Recognition of a DUF3805 domain by a nanobody

The target was a DUF3805 domain-containing protein from Bacteroidota, possibly represented here by a single domain. Its site consisted largely of strands and their adjoining loops. All structures and binding effects described here were computational predictions, not experimental measurements.

Target sequence: MSTKLNLILALILIFFNLTSMSQIEMRKYIPTTERYHIFYPKDYFLNEDEDGIVTITSPNGETNMTLSGYEANGGVDAKVLTEFMATLTEDYELQTEPKIEQFGQGLKISGEYRKDGNDWLWKIFSENKAIVVVSVNGDGILMDEQIKLNEFMLQNFELYSSV

Starting nanobody sequence: QVQLVESGGGLVQAGGSLRLSCAASGFTSSNGFRAWYRQAPGKEREWVAAILIVNGETRYADSVKGRFTISRDNAKNTVYLQMNSLKPEDTAVYYCNVIPRFGRPGTIRYWGQGTQVTVSA

Residues are numbered sequentially along each chain, not by an antibody scheme. At the outset, the binder's Phe33, Ala50, Leu52, Glu57 and Arg59 gathered around target Phe45. Its framework residues Tyr37 and Trp47 met the target loop containing Asn60, while CDR3 reached Thr55, Thr57, Asn64 and Asp139. Each variant carried one change to the running best, initially the starting nanobody.

With phenylalanine in place of Pro105 in the binder's CDR3, predicted affinity increased greatly. Proline had made no lasting contact, whereas the aromatic ring settled against target Tyr70, Leu88, Trp122 and Val133, and the residue's backbone hydrogen-bonded to Ser135. Neighbouring Arg104 gained a salt bridge to target Asp51, although binder Ile99 lost touch with Gly61. Covering a hydrophobic patch probably supplied much of the benefit, perhaps helped by the backbone NH that proline lacks. This variant became the running best.

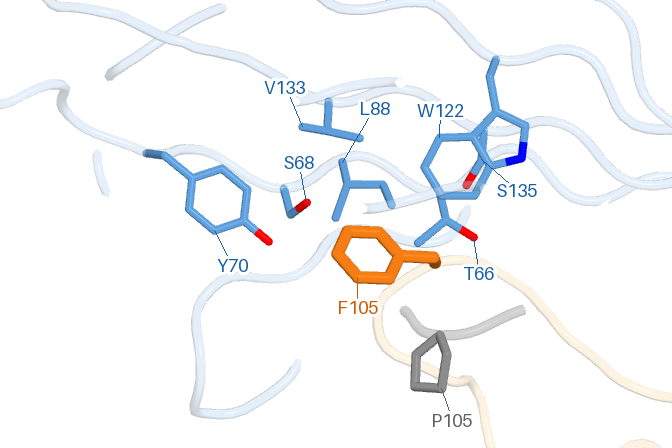
Phenylalanine (orange) in place of Pro105 (gray, from the old binder laid onto the new pose), with target residues in blue, including Tyr70, Leu88, Trp122 and Val133. Only one of the repeated predictions is pictured each time, with dashes for its possible hydrogen bonds; only those that persist from model to model count as bonds in the text.

Glutamate in place of Gly103, also in CDR3, had a negative predicted effect. Glycine had grazed target Ile53 and Thr66, and glutamate only brushed Thr66. Binder Arg104 lost its salt bridge to Asp51, and the backbone of Phe105 exchanged target Ser135 for Tyr92 as its hydrogen-bond partner. The added side chain apparently disturbed the loop without finding a partner for its charge.

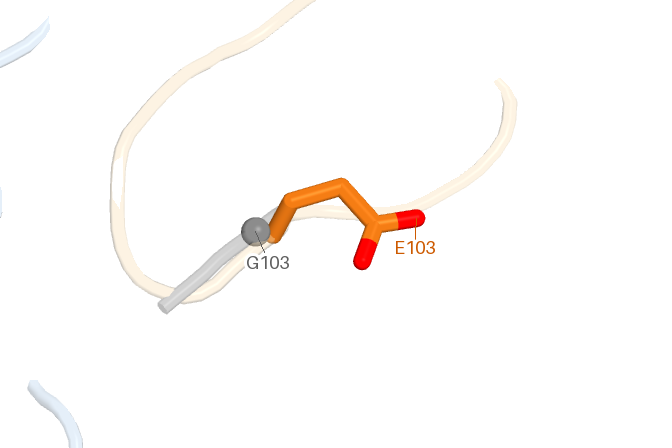
Glutamate in place of Gly103, with no target residue near enough to be drawn.

Methionine in place of Arg59 in CDR2 was predicted to be severely damaging. Arginine had hydrogen-bonded to the backbone of target Asp43 and Tyr44 while lying against Phe45 and Pro59. The variant could not be placed reliably on the target, so its contacts were unknown. Methionine offers a long, flexible chain but no hydrogen-bond donors, which suggested that the guanidinium group mattered.

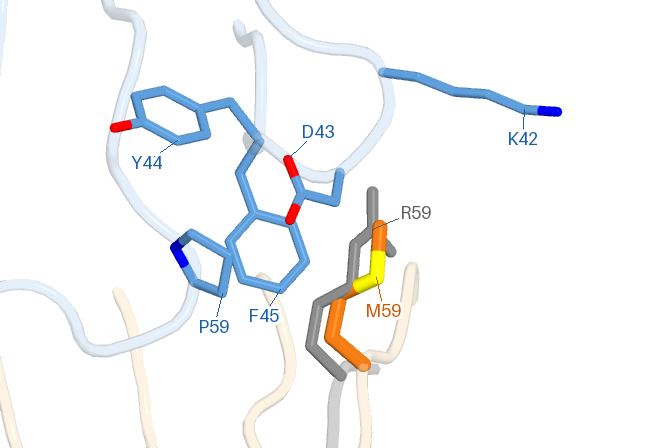
Methionine in place of Arg59, beside target Asp43, Tyr44, Phe45 and Pro59.

A variant with isoleucine in place of Leu52 in CDR2 was inferior by the score. Both isomers touched target Phe45, but two CDR3 interactions disappeared: the Arg104 salt bridge to Asp51 and the hydrogen bond from binder Thr107 to target Asn64. Branching closer to the backbone may have altered how the binder sat, though the local contacts did not explain the result.

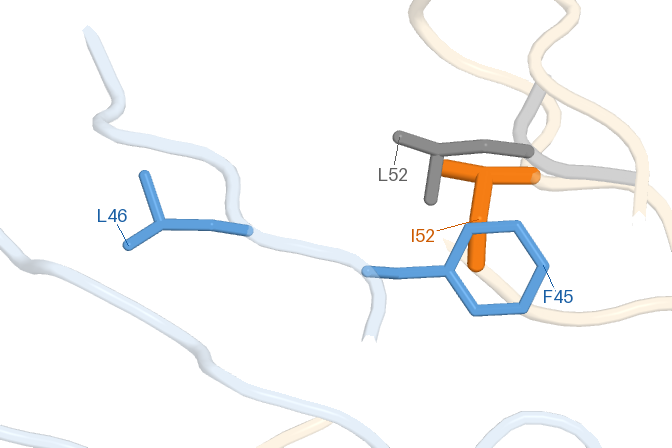
Isoleucine in place of Leu52, beside target Phe45 and Leu46.

Aspartate in place of the same Leu52 lowered predicted affinity sharply. The leucine had rested on target Phe45, whereas the aspartate variant yielded no dependable binding arrangement. A carboxylate is costly to remove from water, and an aromatic face would probably offer it little compensation.

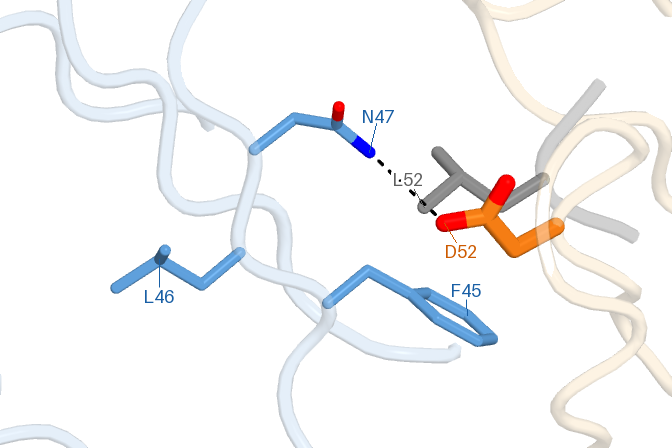
Aspartate in place of Leu52, beside target Phe45, Leu46 and Asn47.

For tyrosine in place of Thr107 in CDR3, the predicted effect was strongly negative. Threonine had hydrogen-bonded to target Asn64 and Asn137. Tyrosine still touched Asn64 and bonded to Asn137 through its backbone, but its side chain reached over to bond with Thr55. Binder Phe102 left target Asn47 and Thr55 for Lys115 and Trp120, and Arg101 paired with target Asp49. The large ring seemed to rearrange CDR3, and the new contacts evidently did not repay the loss of a compact polar fit.

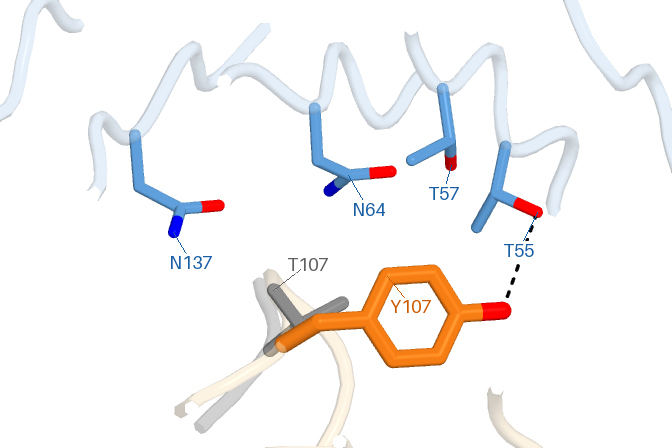
Tyrosine in place of Thr107, among target Thr55, Thr57, Asn64 and Asn137.

Tryptophan in place of Phe33 in CDR1 made the variant far inferior by the score. Phenylalanine had fitted among target Phe45, Thr57, Pro59, Asn60 and Gly61. Of these, tryptophan retained only Phe45, adding a hydrogen bond to the backbone of Leu46, and the nanobody adopted a different pose. The fused rings were probably too broad for the original space.

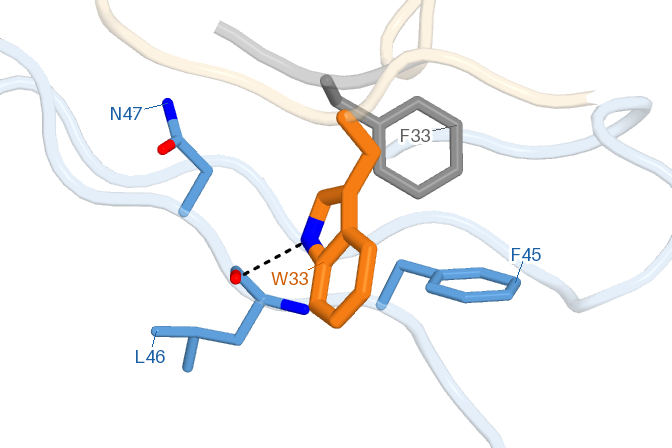
Tryptophan in place of Phe33, with the old binder laid onto the new pose, beside target Phe45, Leu46 and Asn47.

With isoleucine in place of Arg59, predicted affinity decreased steeply. No trustworthy pose emerged to show what replaced arginine's bonds to the backbone of target Asp43 and Tyr44. Like methionine, isoleucine could supply nonpolar surface near Phe45 but no side-chain hydrogen bonds, strengthening the inference that hydrophobic contact alone was insufficient here.

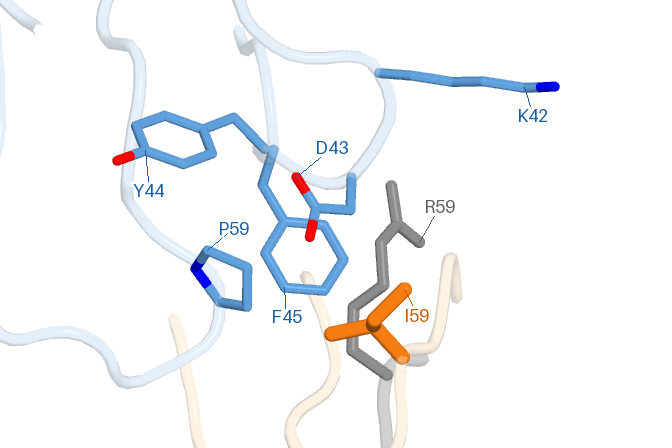
Isoleucine in place of Arg59, beside target Asp43, Tyr44, Phe45 and Pro59.

Serine in place of Val54 in CDR2 was predicted to be advantageous. Valine had only skimmed target Asn47, whereas serine hydrogen-bonded to it. Binder Leu52 also came into contact with Asn47, although Arg109 gave up a bond to the backbone of target Asn60. A small hydroxyl plausibly suited the exposed amide better than methyl groups did. This variant, now carrying both Phe105 and Ser54, became the running best.

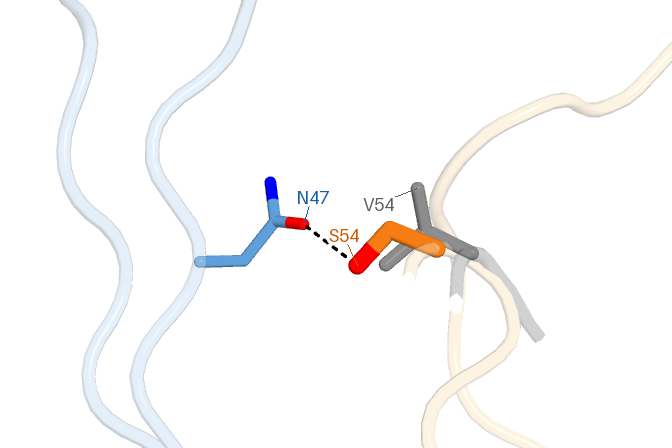
Serine in place of Val54, beside target Asn47.

The predicted effect of isoleucine in place of Glu57 in CDR2 was negative. Either side chain lay against target Phe45, but with isoleucine, binder Leu52 lost contact with Asn47 and Arg59 lost its bond to the backbone of Tyr44. Glutamate may have helped to position these neighbours, a role that greater hydrophobicity did not replace.

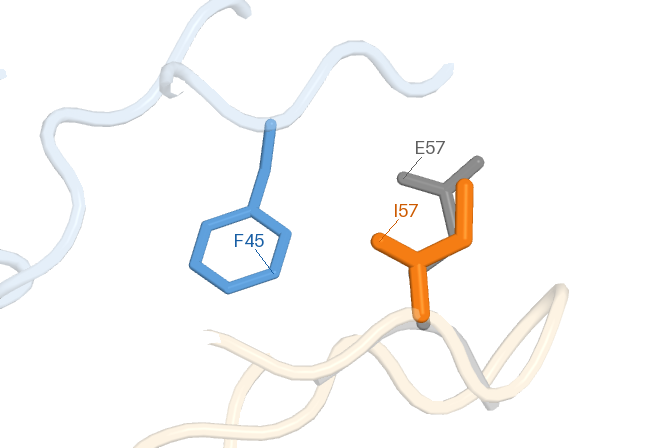
Isoleucine in place of Glu57, beside target Phe45.

Arginine in place of Phe105 decreased predicted affinity. It kept contact with target Trp122, formed a salt bridge to Asp91 and hydrogen-bonded to the backbone of Leu88, while its own backbone bonded to Tyr92 instead of Ser135. The ring's nonpolar contacts with Tyr70, Leu88 and Val133 were gone, however. The new polar bonds were apparently worth less than coverage of that patch.

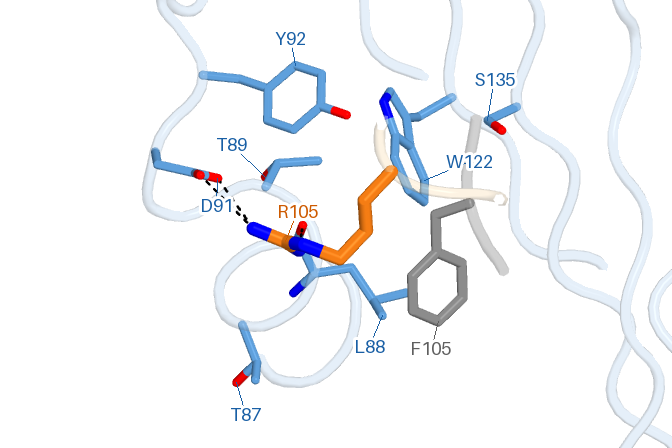
Arginine in place of Phe105, near target Leu88, Asp91, Tyr92 and Trp122.

Valine in place of Gly32 in CDR1 was predicted to be highly damaging. Neither residue made sustained contact with the target. Yet binder Asn31 now hydrogen-bonded to target Asn47 and Thr55, Phe102 lost its contacts with those same residues, and the Arg104 salt bridge to Asp51 broke. The effect was presumably indirect, with glycine allowing a loop shape that the branched valine could not accommodate.

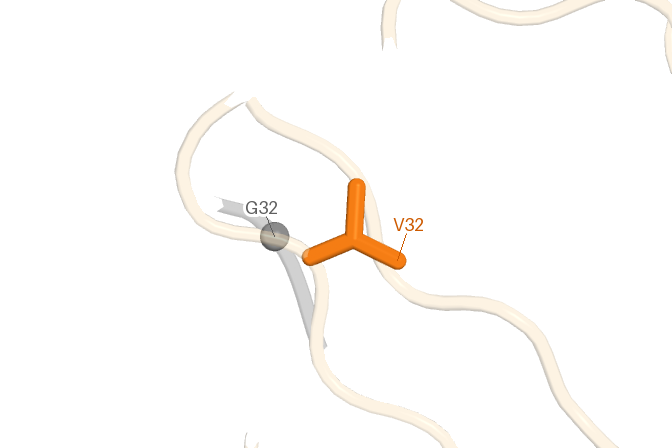
Valine in place of Gly32, with no target residue within drawing range.

Asparagine in place of Leu52 had a large negative predicted effect. It still touched target Phe45 but lacked leucine's contact with Asn47, and farther away binder Phe105 parted from Tyr70. Since a neutral amide fared poorly too, charge alone was unlikely to explain the aspartate result. Together, the changes at this position suggested a preference for a nonpolar side chain of leucine's particular shape.

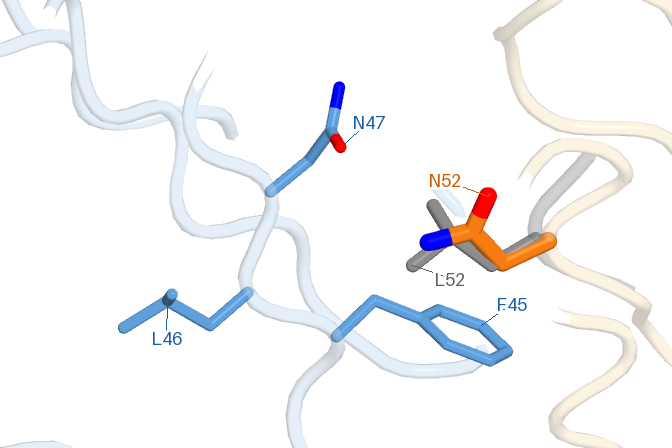
Asparagine in place of Leu52, beside target Phe45, Leu46 and Asn47.

Tyrosine in place of Phe33 was predicted to be tolerated, with essentially no change in the score. The ring kept most of phenylalanine's contacts, and the hydroxyl added hydrogen bonds to the backbone of target Pro59, Asn60 and Gly61. Those bonds may only have offset the cost of taking the polar groups out of water. The running best retained phenylalanine.

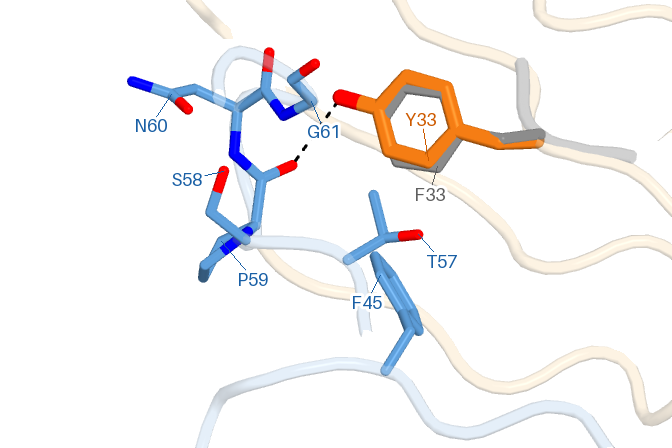
Tyrosine in place of Phe33, among target Phe45, Thr57, Pro59, Asn60 and Gly61.

With lysine in place of Arg109 in CDR3, predicted affinity decreased. Lysine preserved the salt bridge to target Asp139 and the bond to the backbone of Gly61, but not arginine's close fit against Gly61, Glu62 and Asp139. The link between binder Arg104 and target Asp51 was also lost. Arginine's broad, flat end group seemed to contribute something beyond its charge.

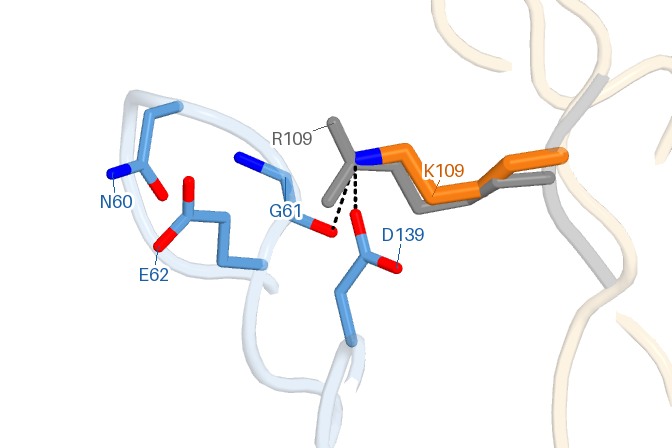
Lysine in place of Arg109, beside target Asn60, Gly61, Glu62 and Asp139.

Lysine in place of Phe105 gave a variant that was inferior by the score. Like arginine, it touched target Trp122 and bonded to the backbone of Leu88, leaving Tyr70 and Val133 behind. Binder Arg104 moved from target Asp51 and Ile53 toward Thr66 and Trp122, and Thr107 lost its bond to Asn64. A slender, charged chain again appeared to be a poor substitute for a ring on this hydrophobic surface.

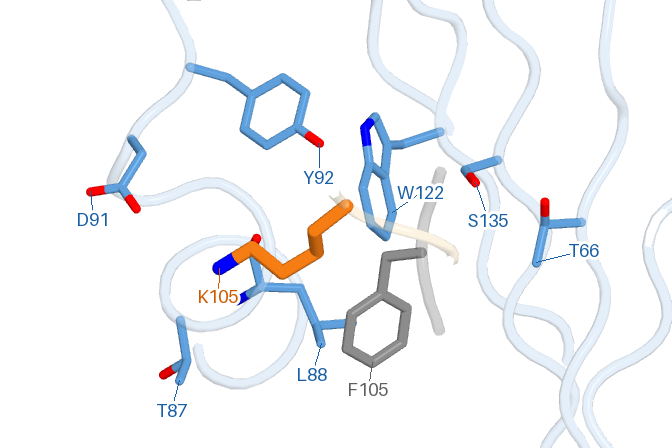
Lysine in place of Phe105, near target Leu88, Asp91, Tyr92 and Trp122.

Glycine in place of Phe33 caused a large decrease in predicted affinity. It removed the ring that had spanned target Phe45 and the loop from Pro59 to Gly61, and the binder's placement became uncertain. Taken with the tryptophan and tyrosine variants, this suggested a space that needed filling and was best matched by a single aromatic ring.

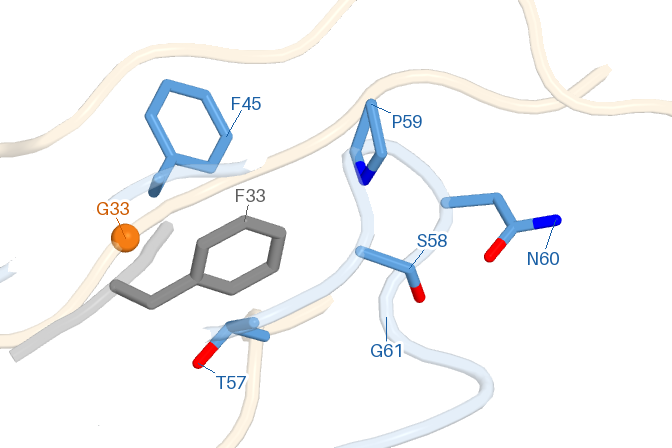
Glycine in place of Phe33, with target Phe45, Thr57, Pro59, Asn60 and Gly61.

The best design overall carried phenylalanine in place of Pro105 and serine in place of Val54. It was far superior to the starting nanobody by the score, and its interface was predicted with confidence.

Final nanobody sequence: QVQLVESGGGLVQAGGSLRLSCAASGFTSSNGFRAWYRQAPGKEREWVAAILISNGETRYADSVKGRFTISRDNAKNTVYLQMNSLKPEDTAVYYCNVIPRFGRFGTIRYWGQGTQVTVSA

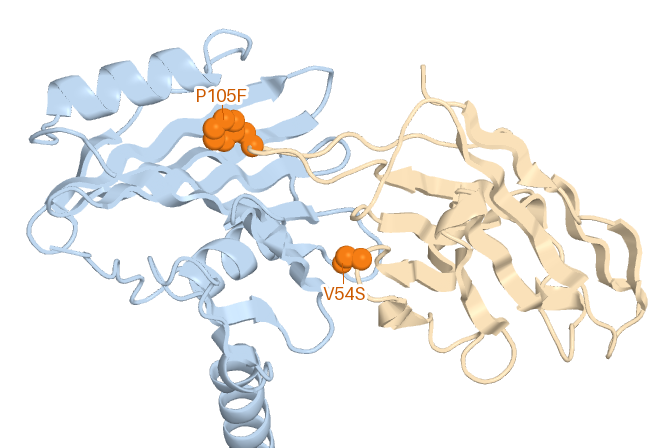
The whole final complex, with the target in pale blue, the binder in pale orange and the side chains that differ from the start as orange spheres.

The predictions favored a binder that covered two hydrophobic regions of this target. The patch formed by Tyr70, Leu88, Trp122 and Val133 was best served by phenylalanine at binder position 105, while target Phe45 called for leucine at 52 and phenylalanine or tyrosine at 33. Around these, the favored polar partners were Arg59 for the backbone of target Asp43 and Tyr44, Ser54 for Asn47, Thr107 for Asn64 and Asn137, and Arg109 for Gly61 and Asp139. Binder Arg104 paired with target Asp51 but was never itself varied. The predictions also favored keeping Glu57 and the glycines at 32 and 103. They argued against polar or charged side chains at 52 and 105, nonpolar ones at 59, an oversized ring or a vacancy at 33, and a bulky ring at 107, even where such changes created new contacts.